The starting design is a 63-residue minibinder that lays its first strand along a strand of its target, a glycosyl hydrolase family 32 N-terminal domain-containing protein from FCB group bacteria. The binder's opening loop and its helix cover largely hydrophobic patches nearby. Nothing here was measured: all structures and effects on binding are computed predictions.

Target: MLDTSPDSPGHVIKNGDEYLQFFSSTTRIPESQYVQRTLGIARTNDLDGSWSVDPTPMVPVEEQIENSSLYYEESINTWFLFTNHIGIEEGKEYTDAIWVYWSKDLNKWNPEHKAILLDGQNCKWSQKCIGLPSVLKTGRRLAIFYDGPGGNSTSHMKRNVGLAWLDLPLTIPTGN

Starting binder: MKIENDLSKLEVYKLDFSDKDYVYVRVEGKEYPLPKEKFKDVKTLIELGEKIVEILKETYGVD

Here is the predicted structure of the unmutated complex.
Amino acid sequence: MLDTSPDSPGHVIKNGDEYLQFFSSTTRIPESQYVQRTLGIARTNDLDGSWSVDPTPMVPVEEQIENSSLYYEESINTWFLFTNHIGIEEGKEYTDAIWVYWSKDLNKWNPEHKAILLDGQNCKWSQKCIGLPSVLKTGRRLAIFYDGPGGNSTSHMKRNVGLAWLDLPLTIPTGN
Amino acid sequence: MKIENDLSKLEVYKLDFSDKDYVYVRVEGKEYPLPKEKFKDVKTLIELGEKIVEILKETYGVD
Repeated sequence: MLDTSPDSPGHVIKNGDEYLQFFSSTTRIPESQYVQRTLGIARTNDLDGSWSVDPTPMVPVEEQIENSSLYYEESINTWFLFTNHIGIEEGKEYTDAIWVYWSKDLNKWNPEHKAILLDGQNCKWSQKCIGLPSVLKTGRRLAIFYDGPGGNSTSHMKRNVGLAWLDLPLTIPTGN
Repeated sequence: MKIENDLSKLEVYKLDFSDKDYVYVRVEGKEYPLPKEKFKDVKTLIELGEKIVEILKETYGVD
């Protein structure tokens, strides 16, 4: 079911006695112009050994996400996975938002446990196309690096780098 | 659903590389000059981010 030819490997996360990698994957839909995009999980007990790929995606493929960057919030024992959503407009795909999923268990992700971090409502310099999140903890802040072409463009050319700051500790969104 | 109000301090901007000598990084409304020289060996977005965070912390005490 899941395509085992990952588009981009994520960085390695230790989870107990095993190592995990979240990776971007695509699934072809027969006779469709679209490819479903998702995240897969690969596992190993030995970094120099072979990796096994989970047979199902992290969340249902209908979520249409790619790329991942994870942060563990110790104060609430919760993993936050930053990703980009793939939107479609007039038959064209583009990264249209940064989403975040959360879970207390790296092996178990509920697609209802998610929120929008950035989209055209709060990213004024690139209102339509926003993607490729990479998060880094500072002392009391989380830096979120991302990209976009600027304005209302969905172009894949001349992608600029954006920065967003979140105060730590992170909390699980209670909102709407 | 959006992350509500823990985002009230979310500062969102484009990094500006147009200056000859510096990249200016904004944190809580204050801009910090980061010498472009320190980025000469950076090849990826992840490496760029790591270097920015390093300089902010080590040179300016920004956490």

Binder residues Glu11, Tyr13 and Leu15 pair backbone to backbone with target Trp165, Leu163 and Val161. Below, residues numbered above 63 are the target's, and the rest are the binder's unless marked otherwise. Each variant is made from the working design, the best so far.

## Leu7Phe

Q: Where does Leu7Phe land relative to the starting design?

A: Above it in predicted binding. Leu7, in the opening loop, only grazes Leu117 and Leu166. Phenylalanine packs against both and reaches Val100, probably filling this hydrophobic patch better. This becomes the working design.

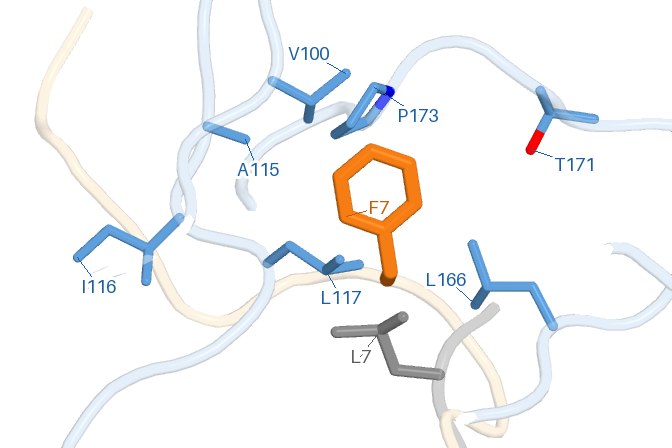
Leu7Phe, old side chain gray and new orange, with target residues including Val100, Leu117 and Leu166 in blue. Dashes in these pictures mark polar contacts in a single prediction; the text counts only contacts that most of the models share.

## Glu11Val/Val12Ile/Lys14Arg

Q: Would skipping Glu11Val/Val12Ile/Lys14Arg mean missing a better binder?

A: No, predicted binding falls sharply. These first-strand residues had touched Trp165, Leu118, Cys123, Trp125 and Asn160. The variant cannot be placed reliably on the target, so contacts cannot identify a culprit.

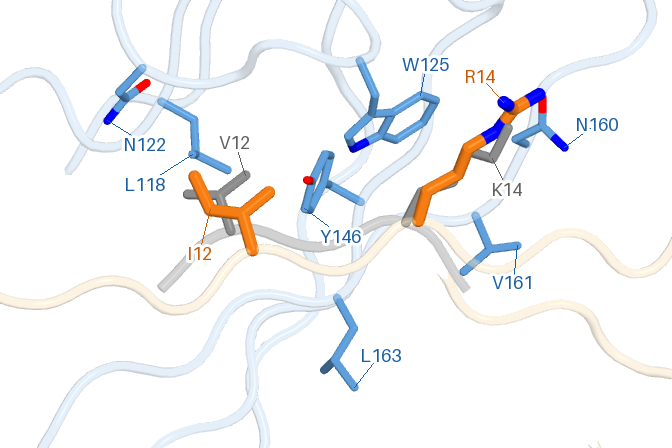
Val12Ile and Lys14Arg with target Leu118, Trp125 and Asn160.

## Tyr13Arg

Q: Does Tyr13Arg make the binder bind better?

A: No, it is predicted to bind far worse. Arginine keeps the strand pairing with Leu163 but loses tyrosine's packing against Trp165 and its backbone hydrogen bonds to Trp125 and Tyr146. A flexible, charged side chain seems a poor replacement for a ring here.

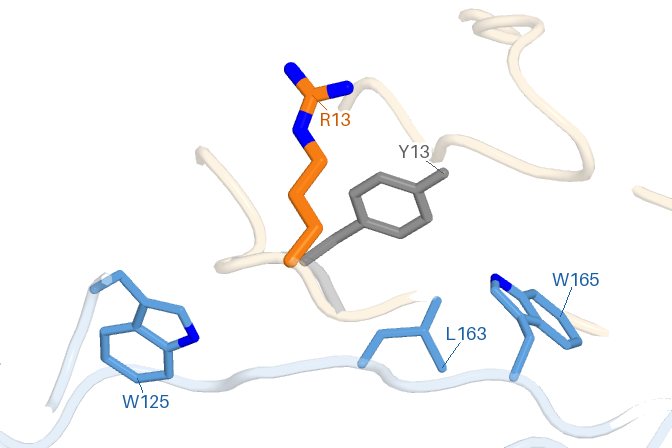
Tyr13Arg with target Trp125, Leu163 and Trp165.

## Lys14Trp/Leu15Tyr/Arg26Leu

Q: Does binding survive Lys14Trp/Leu15Tyr/Arg26Leu intact?

A: No, modelled binding weakens greatly. Lys14 had rested against Trp125 and Asn160, Leu15 against Val161 and Leu163, and the backbone of second-strand Arg26 had hydrogen-bonded to Trp165. The new rings may crowd the interface, but there is no trustworthy pose to check.

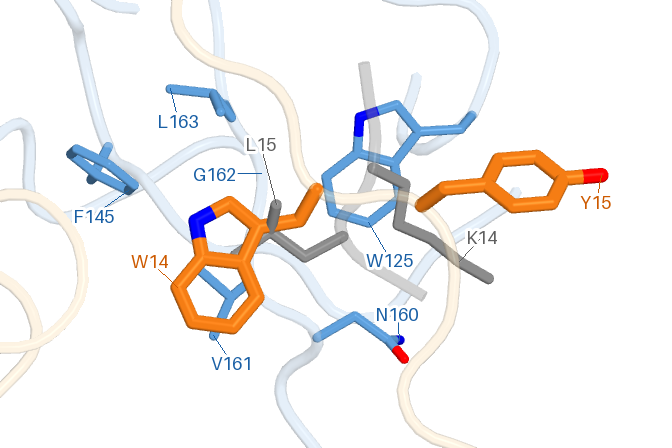
Lys14Trp and Leu15Tyr laid onto the earlier pose, with target Trp125, Val161 and Leu163.

## Asp6Lys

Q: Where does Asp6Lys stand against the working design?

A: Above it, by prediction. Asp6 only brushes Pro173 and Thr174, whereas the Lys6 backbone hydrogen-bonds to Thr171. Phe7 also bonds to Thr171 and gains Phe80 and Trp102 as packing partners. The benefit may come from reseating the loop, since lysine forms no salt bridge. Lys6 is carried forward.

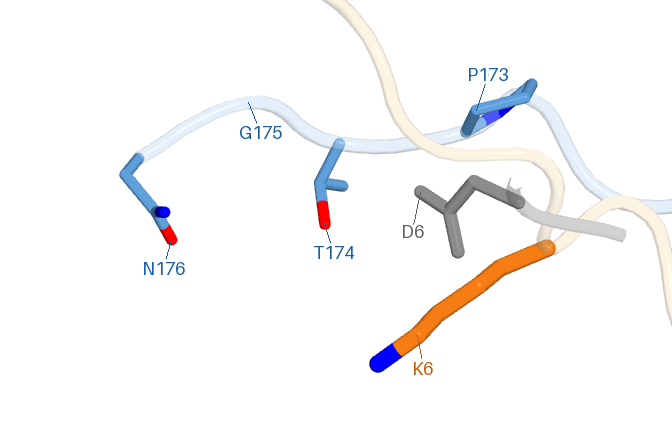
Asp6Lys with target Pro173 and Thr174.

## Ser18Pro

Q: Would dropping Ser18Pro cost us a better binder?

A: No, predicted binding declines. Neither residue at this loop position holds a contact with the target. Farther off, Phe7 loses Trp102 and Thr171 while Ile3 gains Trp99, Lys114 and Ile116. Proline may constrain the loop unfavorably, but the contacts give no clear cause.

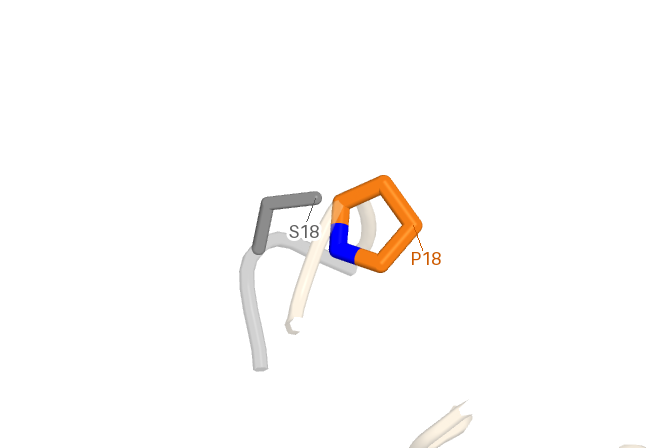
Ser18Pro, with no target residue close enough to draw.

## Glu4Trp

Q: Does Glu4Trp strengthen binding?

A: No, computed binding is far worse. Glu4 scarcely reaches Ala115, while tryptophan bonds to the Ili116 backbone and spreads over a patch including Phe80, Val100 and Leu117. Phe7, however, loses Phe80, Val100 and Trp102. The two loop aromatics appear to compete for one site.

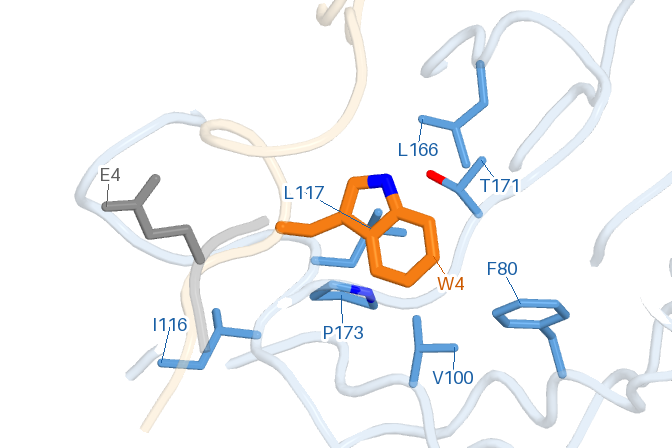
Glu4Trp, the old binder laid onto the new pose, with target Phe80, Val100 and Leu117.

## Lys14Ala

Q: Does binding hold up under Lys14Ala?

A: No, it is predicted to weaken sharply. Alanine still touches Trp125 but no longer reaches Asn160, suggesting that this strand position needs length. The contacts of Ile3 and Phe7 also shift, as with Ser18Pro.

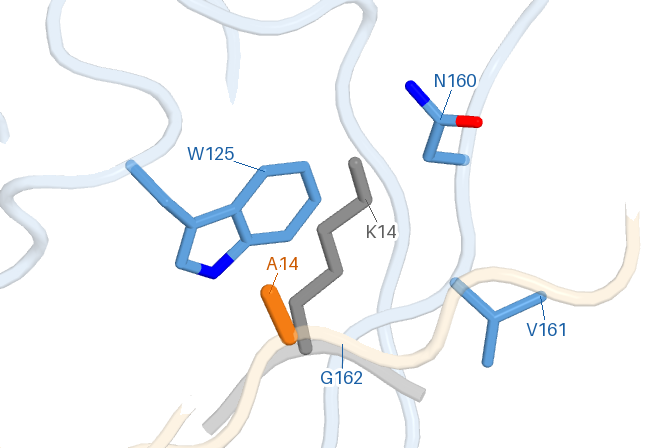
Lys14Ala with target Trp125 and Asn160.

## Lys6Gln/Phe7His/Ile46Met

Q: Where does Lys6Gln/Phe7His/Ile46Met land relative to the working design?

A: Below it in predicted binding. Gln6 hydrogen-bonds to Thr174 and Gly175, and Met46 in the helix reaches the target's His11. But the more polar His7 gives up phenylalanine's entire hydrophobic patch and rests only on Thr171. That loss is a plausible cause, though it is not isolated.

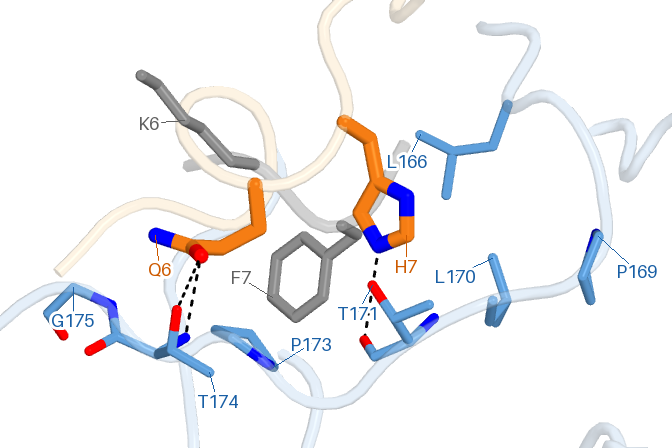
Lys6Gln and Phe7His, the old binder laid onto the new pose, with target Thr171, Thr174 and Gly175.

## Lys14Arg/Leu15Ile/Val53Leu

Q: Would skipping Lys14Arg/Leu15Ile/Val53Leu mean missing a better binder?

A: Yes, it is predicted to bind better. Arg14 keeps Trp125 and Asn160, and Ile15 keeps Phe145, Val161 and Leu163. In the helix, the longer Leu53 adds Ala143 and Trp165 to valine's contacts with Leu136 and Thr138.

That extra packing may help, but no single substitution can take the credit. Ile3 and Phe7 shift as they did with Ser18Pro and Lys14Ala, so that movement does not track the outcome. All three substitutions join the working design.

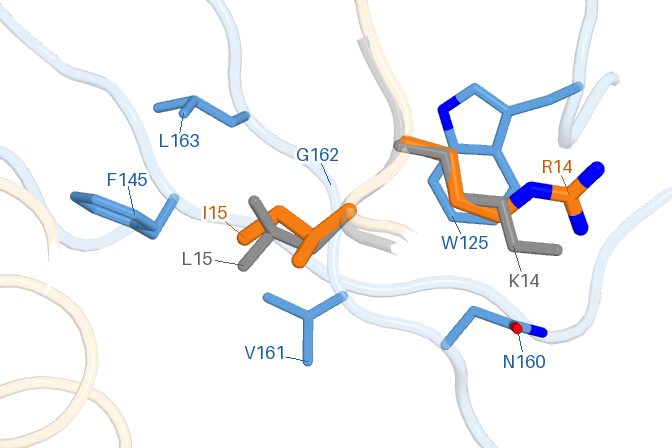
Lys14Arg and Leu15Ile with target Trp125, Phe145, Asn160 and Val161.

## Asp63Gly

Q: Does Asp63Gly improve binding?

A: No, predicted binding drops steeply. Asp63, the binder's last residue, makes backbone hydrogen bonds with Gly139 and Arg140. Glycine lets go of this target loop, perhaps because it is more flexible and offers the nearby arginines no acidic side chain.

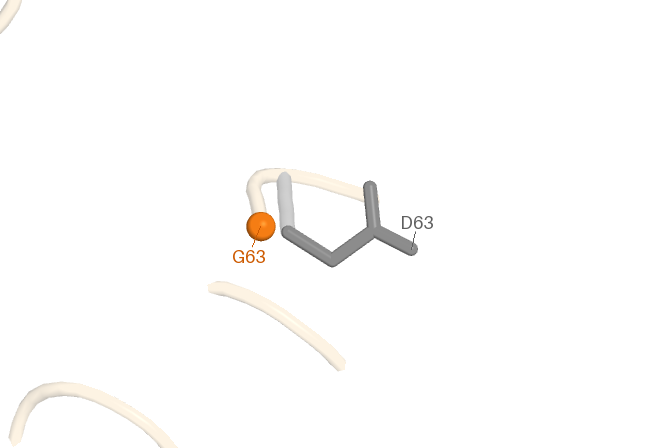
Asp63Gly, the old binder laid onto the new pose, with no target residue close enough to draw.

## Asp41Glu

Q: Does binding survive Asp41Glu intact?

A: Yes, it is predicted to stay about the same. The charge is conserved, and neither loop residue steadily touches the target. The working design keeps Asp41.

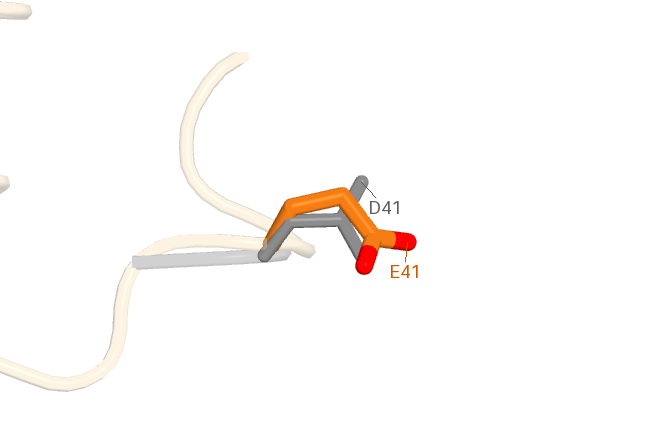
Asp41Glu, with no target residue near enough to show.

## Lys6Val/Glu11Leu/Gly49Ala

Q: How does Lys6Val/Glu11Leu/Gly49Ala compare with the working design?

A: It falls far below in modelled binding. Val6 settles against Pro173, and Leu11 preserves the Trp165 contacts. Where Gly49 in the helix hardly met the target, alanine presses on Phe145, Leu163 and Trp165, and the binder shifts. The added methyl may displace the helix, though the other substitutions could contribute.

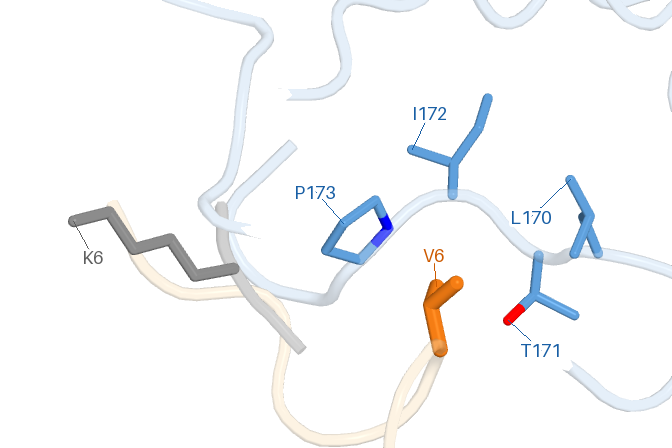
Lys6Val, the old binder laid onto the new pose, with target Thr171 and Pro173.

## Phe7Trp

Q: Would leaving out Phe7Trp mean missing a better binder?

A: No, expected binding is about the same. Tryptophan covers the same patch, including Phe80, Val100, Leu117 and Leu166, and also hydrogen-bonds to the Ile116 backbone. Either large hydrophobic ring seems to fit. Phe7 stays.

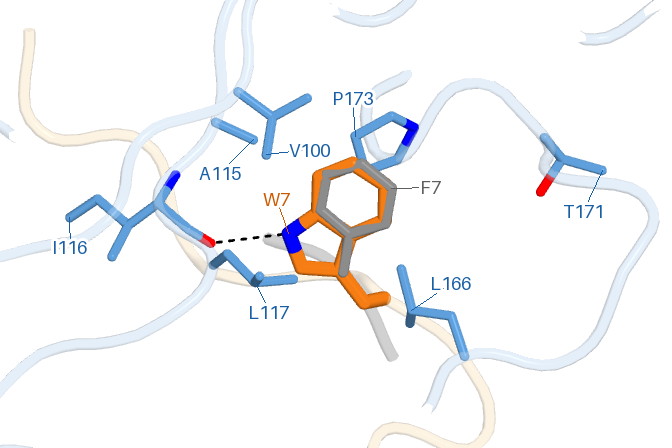
Phe7Trp with target Val100, Ile116, Leu117 and Leu166.

## Arg26Ile/Gly49Ala/Glu50Asp

Q: Does Arg26Ile/Gly49Ala/Glu50Asp make the binder bind better?

A: No, it is predicted to bind far worse. Position 26 loses its backbone hydrogen bond to Trp165, Ala49 meets Phe145 and Trp165, and the shorter Asp50 trades Leu136 for Thr138. Both Ala49 variants shift the pose, which suggests, without proving, that the helix needs glycine here.

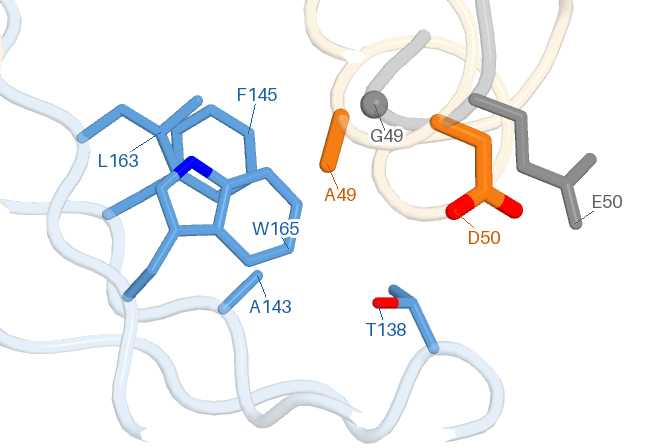
Gly49Ala and Glu50Asp, the old binder laid onto the new pose, with target Thr138, Phe145 and Trp165.

## Asp63Asn

Q: Does binding come through Asp63Asn intact?

A: No, computed binding weakens greatly. The backbone bonds with Gly139 and Arg140 give way to a bond to Arg141. Asparagine is about the size of aspartate but, like glycine, neutral, so charge probably matters here, although Asp63 shows no salt bridge.

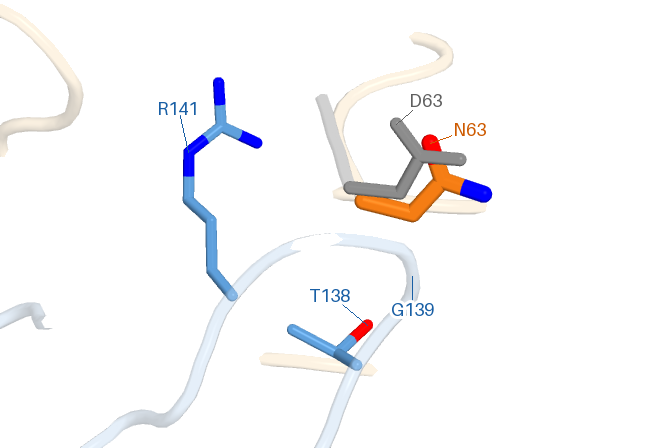
Asp63Asn with target Thr138, Gly139 and Arg141.

## Ile3Leu/Arg26Gln/Leu53Pro

Q: Where does Ile3Leu/Arg26Gln/Leu53Pro land relative to the working design?

A: Far below it, by prediction. Leu3 keeps isoleucine's contacts, but Gln26 loses the bond to Trp165, and Pro53 surrenders leucine's packing on Leu136, Thr138, Ala143 and Trp165. Proline also tends to disrupt helices, making it a likely but unconfirmed contributor.

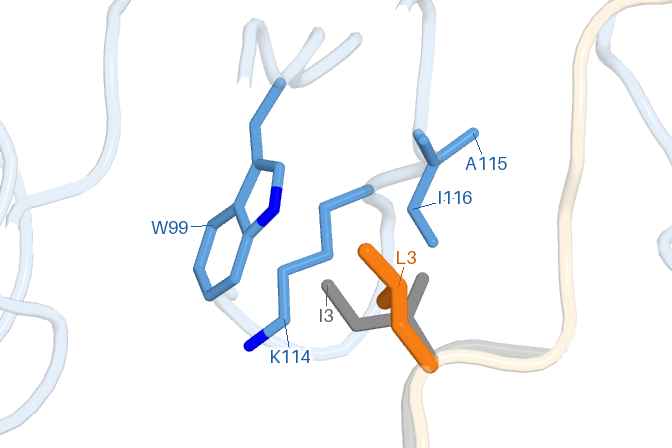
Ile3Leu with target Trp99, Lys114, Ala115 and Ile116.

## What this target wants

The best design carries Asp6Lys/Leu7Phe/Lys14Arg/Leu15Ile/Val53Leu. It is predicted to bind far better than the start, with a confidently modelled interface.

Final binder: MKIENKFSKLEVYRIDFSDKDYVYVRVEGKEYPLPKEKFKDVKTLIELGEKILEILKETYGVD

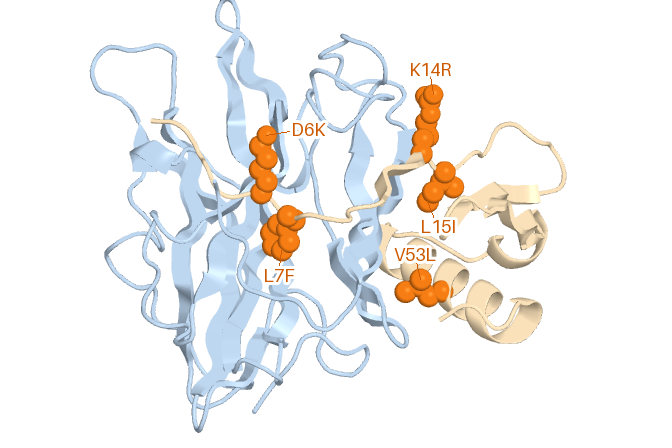
The final complex, target pale blue and binder pale orange, with side chains that differ from the start as orange spheres.

The predictions favor a binder whose residues 11 to 15 pair with the target strand from Val161 to Trp165. That stretch does best with tyrosine at 13, a long lysine or arginine at 14 reaching Trp125 and Asn160, and leucine or isoleucine at 15. In the opening loop, they favor phenylalanine or tryptophan at 7 for the patch around Val100 and Leu117, and lysine over aspartate at 6. In the helix, leucine at 53 belongs to the best combination, and the chain should end in aspartate beside Arg140 and Arg141.

They disfavor a competing tryptophan at 4, arginine at 13, alanine at 14, proline at 18, and glycine or asparagine at 63. On the weaker evidence of combined substitutions, they also discourage histidine at 7, large rings at 14 and 15, replacing Arg26 or Gly49, and proline at 53. New contacts can come at a predicted cost when they displace ones the binder already has.